A helical minibinder against a Eubacteriales protein-tyrosine phosphatase

A lone tyrosine, the only aromatic residue in the binding site, lies among methionines and leucines on this protein-tyrosine phosphatase from Eubacteriales. Several helices form that largely nonpolar surface, with charged and polar side chains around it. The binder set against it had 77 residues in three helices. Nothing was measured in a laboratory; every structure and every effect described here was computed.

Target: MKEITRIPLEGLHNTRDLGGFETADGRKIRPRRLIRSGQLSGMTEKDKQVLTEDYGLRTDVDFRTGQERTEAPDPRLPGVAYVENPILSDQAIGITREKDSEEDMMKLLVQQMSTSEKAAEEYMAGLYRNLVMDPFSRQQYRKFFGILLDQKEGAVLWHCSAGKDRVGVGTALLLSALGVPRETILADYMMVNTFTAEVVESRLEELNEGLQNPQLIDCLRELMQVQESYLISVFQAIEDGYGTMDSFLEKEMGLCAEKREQLREMYLEG

Starting binder: MEFKEIFDKFFPDDKKVREKSLKKFDKIMKFAKEFGLSYGQMFFLLAFLLKIVLEEAEEKGGDDDDDDDFRRRRRRR

Here is the predicted structure of the unmutated complex.
């Protein structure tokens, strides 16, 4: 049984190889083939060598929006194909809509915060459900599976900014397609909190020195972390809408039984 | 619309409150972006900031005698 650990990198804190996860049918994910991460802008030169040489990285899949990519561009990685695969359209909250629509959404959200102690949790669960309910996001995850099926050699790395939400859902879909048990998928998802804990608390302490607003620090902490309920809400939305994960994968991700078996042959051993 | 434009539309007209709130806005939104919060999470964060500002505005309008330093200065005479 795989212990969930990070790749030991200097500038990246939430990068890991999914190799060694056991599937329900007794196989294991091949090491050095499937890597999840947060954004890569902090990589050192040594980190680049570890990923490209030791882990055989050949494809970098960027789940971020155009604005996010512009603000923190990925470094150049020799021999690695860079693929833009934004899971969310730019300004997914409707900033491309009329200004009055955004103001109305803001008013409702502020009002909701005043009436619910779980406003952040409910909002985050909604964002998570939208990643599998929104047609654009579904098509982009479908593209991600296409990239995985087309990979010839080496490892694929997929990332967003923090490596928790868009990556977390994408990883959960992939691990489901490979036949990894749901409890393992949830355990991997929750490891983000462990891997980022020191960075999160250090940055919050620095911010709080100037602000001294505990409610705001608590809000930020909640947004910077993950909760199991967020990913559970995705599984529930899929089951409610499609009956089973396999039905969702076939209908929306293009993973009929044949393609799911192809994915397993490519990425599982044993 | 940029987050700053949305933030500006909800602020009270009081110049001091606006300037204080904009300093908080700039610092917090920069922090969130540097950490890698998504647009949707930053939208929630903006709503939370506005809630705090609106609650502060309501508290001042409610005439909180304990915080009225201006009345103490007049009593000096």
């Amino acid at each position: 049984m795989k212990e969930i650990t990070r790749i030991p990198l200097e500038g990246l804190h939430n990068t890991r190889d999914l190799g060694g996860f056991e599937t329900a049918d007794g196989r294991k994910i091949r090491p050095r083939r499937l890597i999840r991460s947060g954004q890569l802008s902090g990589m050192t030169e040594k980190d680049k060598q570890v990923l490209t040489e030791d882990y055989g990285l050949r494809t970098d899949v960027d789940f971020r929006t155009g604005q996010e990519r512009t603000e923190a561009p990925d470094p150049r990685l020799p021999g690695v194909a860079y693929v833009e695969n934004p899971i969310l359209s730019d300004q997914a909250i409707g900033i491309t809509r009329e200004k009055d629509s955004e103001e109305d959404m803001m008013k409702l959200l502020v009002q909701q915060m005043s009436t619910s102690e779980k406003a952040a949790e409910e909002y985050m669960a909604g964002l998570y459900r939208n990643l599998v309910m929104d047609p654009f996001s579904r098509q982009q995850y479908r593209k991600f599976f296409g990239i995985l099926l087309d990979q010839k050699e080496g490892a694929v790395l997929w990332h967003c900014s923090a490596g928790k939400d868009r990556v977390g859902v994408g990883t959960a879909l992939l691990l489901s397609a490979l036949g990894v048990p749901r409890e393992t998928i949830l355990a991997d998802y929750m490891m983000v909190n462990t891997f980022t804990a020191e960075v999160v608390e250090s940055r919050l302490e620095e911010l709080n020195e100037g602000l001294q607003n505990p409610q705001l620090i608590d809000c930020l902490r909640e947004l910077m972390q993950v909760q199991e309920s967020y990913l559970i809400s995705v599984f529930q939305a899929i089951e409610d809408g499609y009956g089973t994960m396999d039905s969702f994968l076939e209908k929306e991700m293009g993973l009929c039984a044949e393609k799911r078996e192809q994915l397993r042959e490519m990425y599982l051993e044993g | 619309m940029e987050f700053k434009e949305i933030f500006d539309k909800f602020f009270p007209d009081d110049k001091k409150v606006r300037e204080k709130s904009l300093k908080k806005f700039d610092k917090i939104m920069k922090f969130a972006k540097e950490f890698g919060l998504s647009y949707g999470q930053m939208f929630f964060l903006l709503a939370f900031l506005l809630k705090i500002v609106l609650e502060e505005a309501e508290e001042k309008g409610g005439d909180d005698d304990d915080d009225d330093d201006f009345r103490r200065r007049r009593r000096r005479r």

In the starting model, the binder's third helix lay across the site, with the backbone of G40 hydrogen-bonded to the target's tyrosine, Y123, and F44 resting against it. The second helix covered the target's L207, L211 and M224, while the first reached its M106. Each trial made one or more swaps in the incumbent, the best design up to that point, and was compared with it.

Trial 1. With L45V, predicted affinity fell. In the binder's third helix, leucine had touched the target's L220 and L223, whereas valine reached only L220. Elsewhere, binder K33 lost its salt bridge to target E71. Valine branches close to the backbone and suits a helix poorly, which may have mattered more than its shorter reach. The starting design remained the incumbent.

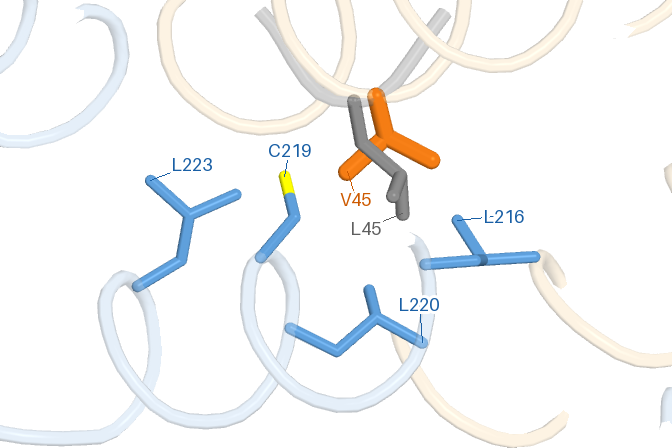
L45V beside target L216, C219, L220 and L223, with the old side chain in gray, the new one in orange and the target's residues in blue. Dashes in these pictures mark polar contacts in a single prediction; the discussion ignores those that don't recur across predictions.

Trial 2. F10M left computed binding essentially unchanged. The phenylalanine, in the first helix, had lain against the target's E103, M106 and K107, and methionine retained M106 and K107. A flexible nonpolar chain could apparently do the ring's work here, but it offered no advantage and was not kept.

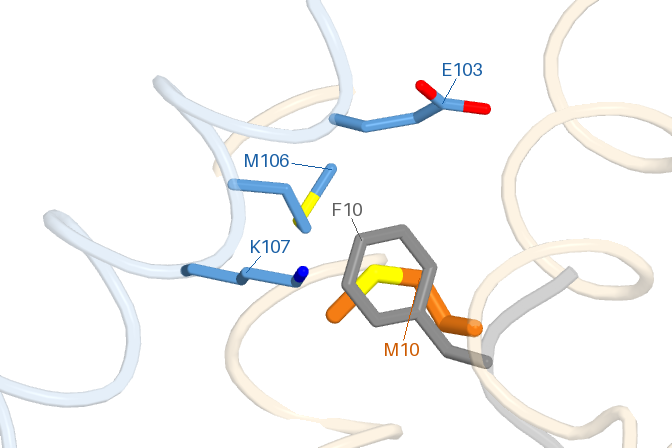
F10M with target E103, M106 and K107.

Trial 3. L37K was predicted to destabilize the complex severely. From the loop between the second and third helices, leucine had nestled against the target's L223 and M224. Lysine gave up both and brought its positive charge close to the target's K164. Lost nonpolar contact and repulsion between like charges probably acted together, and leucine stayed.

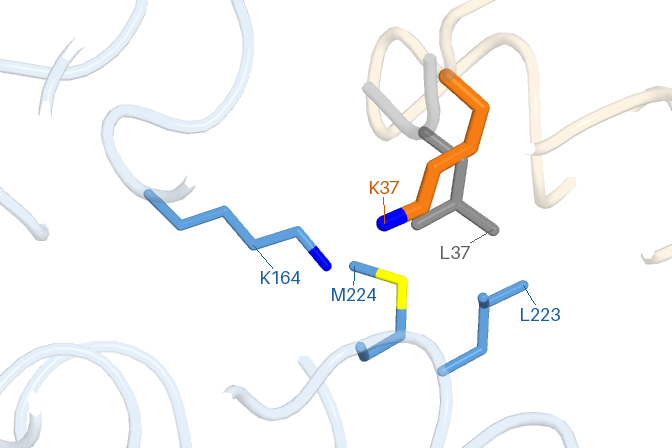
L37K with target K164, L223 and M224.

Trial 4. Predicted affinity held steady with K9N. Lysine at this first-helix position only grazed the target's K99 and E103, and asparagine did the same. Although a lysine can pair with a glutamate, this one seems to have contributed little through its charge. The swap was set aside.

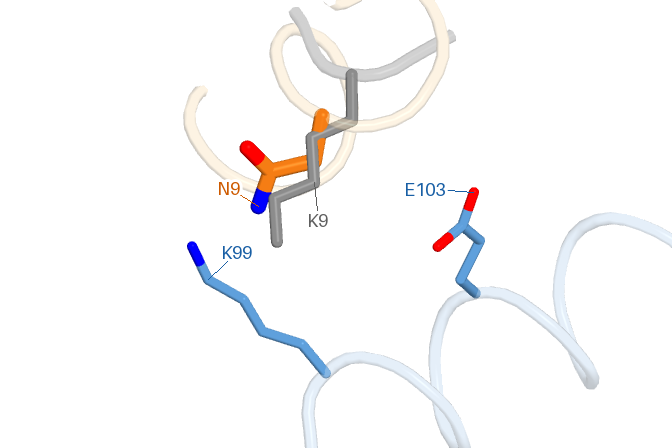
K9N near target K99 and E103.

Trial 5. L54V made no appreciable difference to computed binding. Position 54 lies farther along the third helix, where neither leucine nor valine kept a lasting contact with the target. The exchange that had been costly at position 45 was thus tolerated outside the interface, and the incumbent stood.

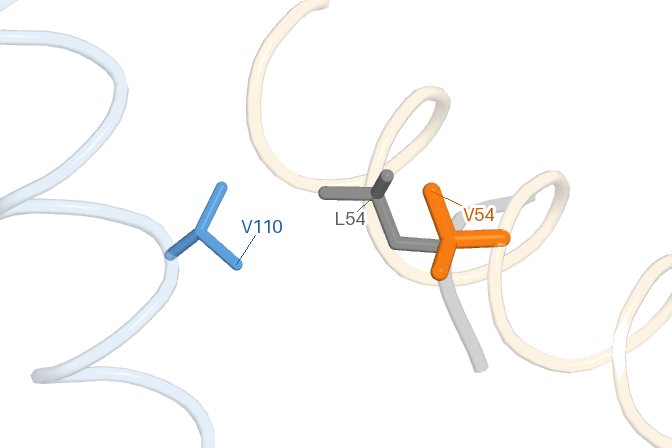
L54V near target V110.

Trial 6. On the swap I28K, computed binding went down sharply. Isoleucine in the second helix had fitted against the target's L211 and L216, but lysine found no regular partner and the binder shifted. Its F10 left the target's E103, M106 and K107, while its F3 and K4 moved onto those residues. The likely cause was that a charged group could not settle against the leucines, forcing a rearrangement felt as far away as the first helix. The swap was rejected.

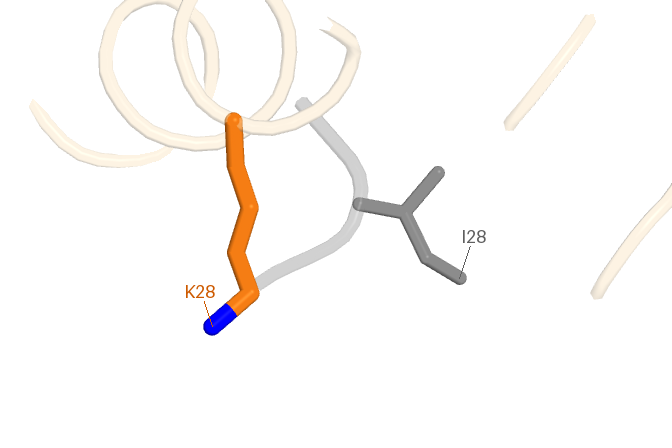
I28K, with the old binder laid onto the new pose and no target residue close enough to be drawn.

Trial 7. K27L+F31M+E34L+F35Y brought a steep fall in predicted affinity. All four positions lie in the second helix. Binder F31 had sat among the target's R203, L204, L207, L220 and M224, and F35 against V200 and M224; K27 had touched L207, and E34 had skirted Q39 and R203. The variant could not be placed reliably on the target, so its contacts are unknown. Removing the ring at 31 or adding a hydroxyl at 35 could have upset this nonpolar patch, but no single swap can be blamed. None was carried forward.

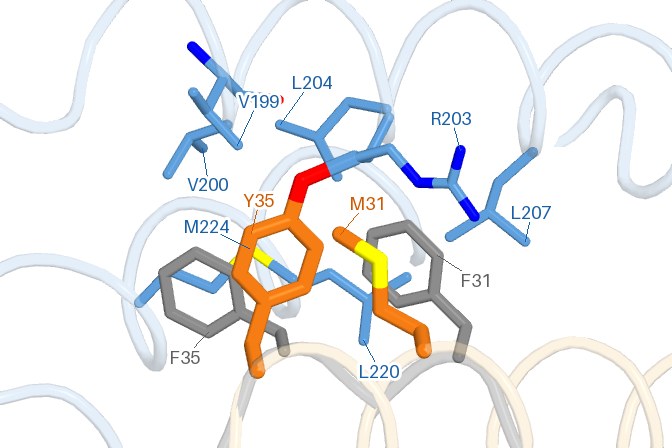
F31M and F35Y with target V200, R203, L204, L207, L220 and M224.

Trial 8. The set K33Y+L37I+Y39M+F43A was predicted to destabilize the complex greatly. Binder F43, in the third helix, had filled the space among the target's I93, M105, M106 and L109, which alanine could scarcely reach. The new I37 kept target L223 but lost M224, and M39 met A92 in place of I93 and I95. At 33, tyrosine replaced the salt bridge to target E71 with a hydrogen bond. The hollow left by the missing ring is a plausible cause, though it was not tested alone. The incumbent was retained.

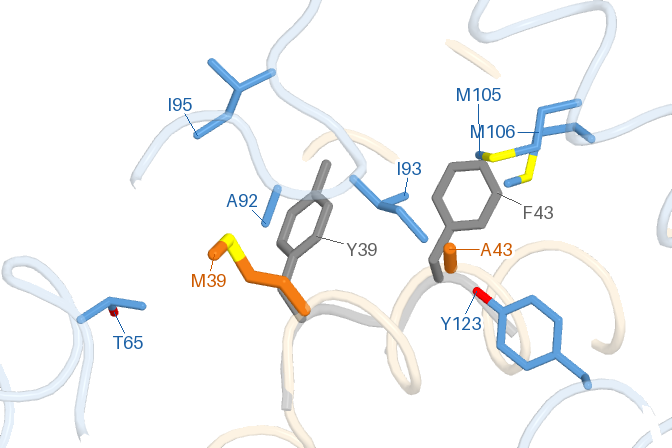
F43A and Y39M with target A92, I93, I95, M105, M106 and Y123.

Trial 9. Computed binding dropped heavily with I28V+L45K+L46K+I52V, and no dependable model of the complex emerged. The binder's I28 and I52 had both touched target L216, its L45 had met L220 and L223, and its L46 had met M106. The swaps shortened both isoleucines and put two charges on the nonpolar face of the third helix. Burying lysine is expensive, so the charges are the likelier culprits, but their share cannot be separated. The variant was discarded.

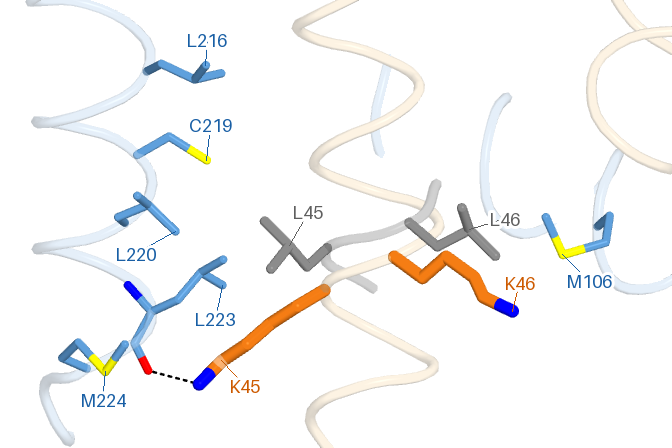
L45K and L46K with target M106, L216, L220 and L223.

Trial 10. K24F lowered predicted affinity by a wide margin. The lysine, in the second helix, had only brushed the target's L211, and with phenylalanine the binder had no well-defined position on the target. A ring beside a leucine might have seemed a natural match, and the contacts do not explain the loss. Lysine was kept.

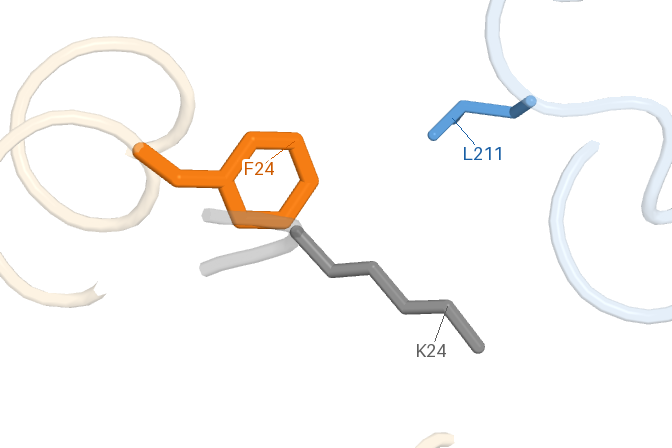
K24F near target L211, with the variant laid onto the earlier design's pose.

Trial 11. After Y39V, computed binding was about level. Tyrosine near the start of the third helix had leaned on I93 and I95 in a target loop, and valine held on to I93 alone. The large ring and its contact with I95 therefore seemed dispensable. The incumbent did not change.

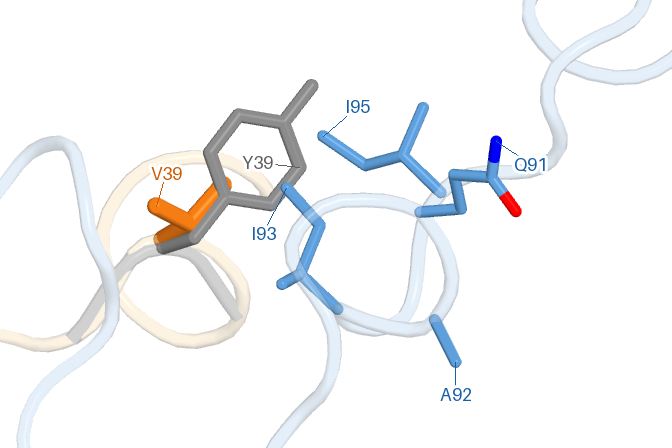
Y39V with target Q91, A92, I93 and I95.

Trial 12. With L45A, predicted affinity rose. Alanine made only glancing contact with the target's L220 and L223, both of which leucine had engaged. In the second helix, binder K24 gained target L211 and K27 gained G210 and L211, although I28 lost L211 and other contacts also lapsed. Since valine had done worse than leucine, smaller size alone cannot be the explanation. Alanine is both small and favorable to a helix, and may have let the binder settle better without the awkward branching of valine. This variant became the incumbent.

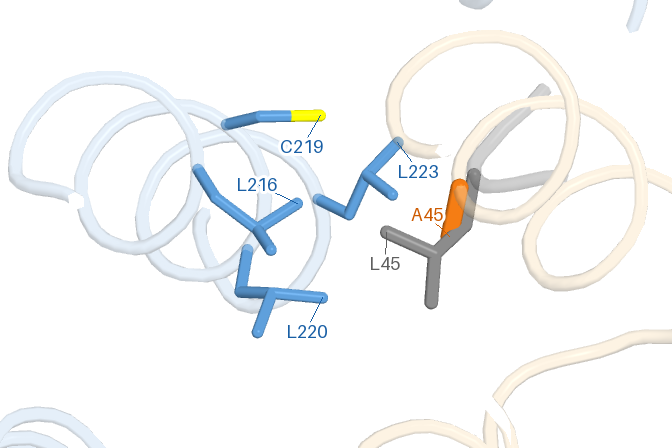
L45A with target L216, C219, L220 and L223.

Trial 13. M1N+I28L+K33D+F48M sent computed binding far down. Binder F48, in the third helix, had touched the target's M113, Q215, L216 and C219, and methionine lost Q215. Leucine at 28 kept target L220 but lost L216, aspartate at 33 placed a negative charge near target E71, and asparagine at 1 gave up a faint contact with target E102. Repulsion and a looser fit around L216 may both have contributed. The L45A design remained the incumbent.

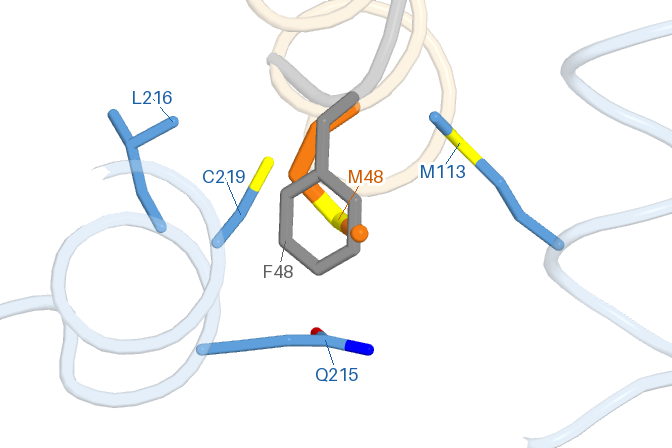
F48M with target M113, Q215, L216 and C219.

Trial 14. R74A was predicted neither to stabilize nor to destabilize the complex to any clear degree. The arginine belonged to the highly charged far end of the third helix, and like the alanine it had no persistent partner on the target. Its charge was apparently not needed, and the swap was not adopted.

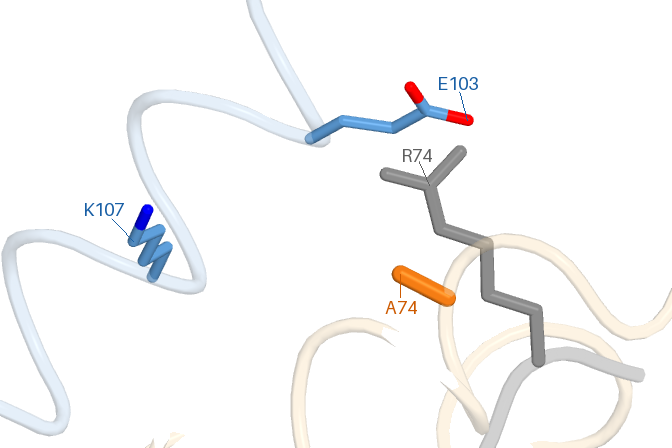
R74A with target E103 and K107.

Trial 15. Predicted affinity fell a long way with F10K+S38D+A47L+R77D, leaving the binder's placement uncertain. Its A47 had been tucked against the target's M106, L109 and M113, where a leucine may have had no room. Lysine at 10 replaced a ring that had rested on target E103 and M106, while loop residues S38 and R77 had made no consistent contact. Crowding at 47 and charge at 10 are both reasonable suspects, though neither was isolated. The incumbent was unchanged.

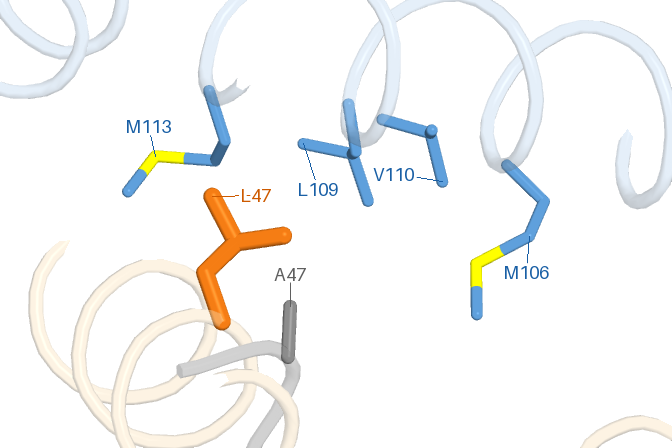
A47L with target M106, L109, V110 and M113.

Trial 16. R73W had little effect on computed binding. Neither arginine nor tryptophan, at this distant end of the third helix, stayed in touch with the target. A large aromatic side chain presumably gains nothing without a surface to cover, and it was not kept.

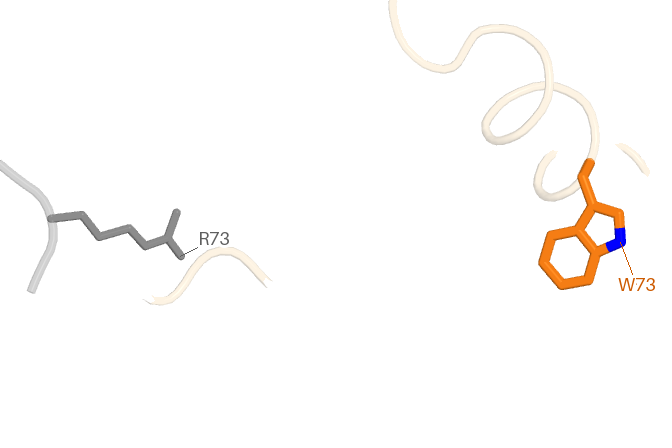
R73W, with the old binder laid onto the new pose and no target residue close enough to be drawn.

Trial 17. K27L+F35M+S38T+Y39K was predicted to stabilize the complex. Leucine at 27 met the same target residues as lysine had, L207, G210 and L211, now with a wholly nonpolar chain. Methionine at 35 kept target V200, R203 and M224 but released V199, and threonine at 38 came just within reach of target R166. Lysine at 39 exchanged the tyrosine's contact with target I93 and hydrogen bond to E102 for hydrogen bonds to Q67 and the backbone of D90. The gain may reflect a better match of nonpolar and polar partners, but it belongs to the set as a whole, especially as K27L had also appeared in the losing set of trial 7. All four swaps entered the incumbent.

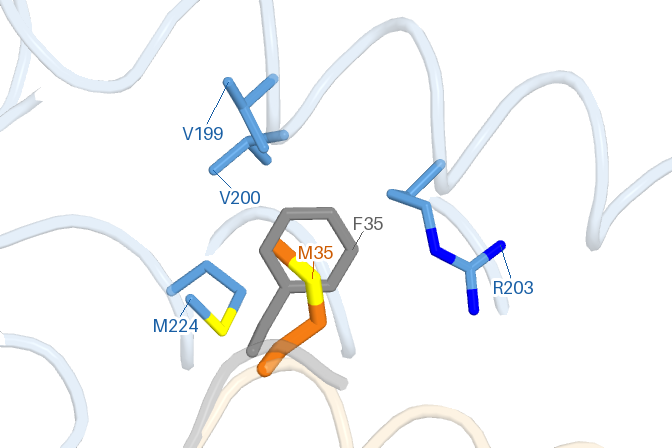
F35M with target V199, V200, R203 and M224.

The best design overall was therefore K27L+F35M+S38T+Y39K+L45A. Its predicted affinity was far above that of the starting binder, and its interface was modelled with confidence.

Final binder: MEFKEIFDKFFPDDKKVREKSLKKFDLIMKFAKEMGLTKGQMFFALAFLLKIVLEEAEEKGGDDDDDDDFRRRRRRR

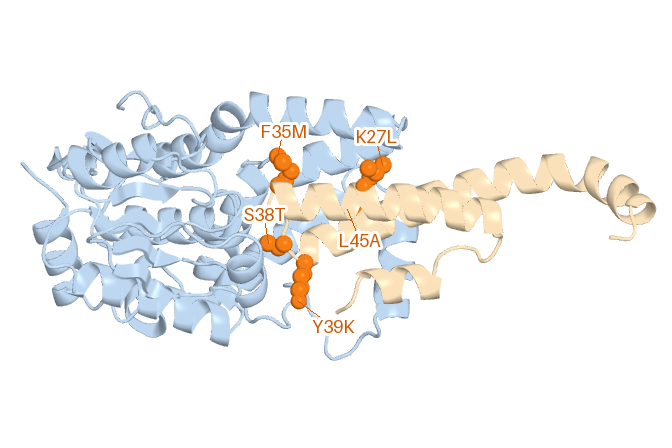
The whole final complex, with the target in pale blue, the binder in pale orange and the side chains that differ from the start as orange spheres.

The predictions favored a continuous nonpolar face on the binder. Its F43, F44 and F48 covered the target from M105 and M106 through Y123 to L216 and C219, while F31 lay among L204, L207, L220 and M224. Binder I28 and L37 supplied aliphatic contact with target L211 and L220 and with L223 and M224, respectively. Small residues sat between the large ones, with alanine preferred to leucine and valine at 45, and G40 and A47 close against the target. The case for these rings and for G40 and A47 rests on contacts or combined swaps, since none was changed alone.

Around that face, the favored design had nonpolar chains at 10, 27 and 35, and polar partners for polar target residues: binder K33 for E71, E34 for R203, K39 for Q67 and the D90 backbone, and Q41 for D165. The predictions weighed most clearly against lysine at 28 or 37, phenylalanine at 24 and valine at 45, and more tentatively against charge at 45 and 46, an acid facing target E71, bulk at 47 or loss of the rings at 31, 43 and 48. The swaps tried at 9, 54, 73 and 74 made little difference to computed binding.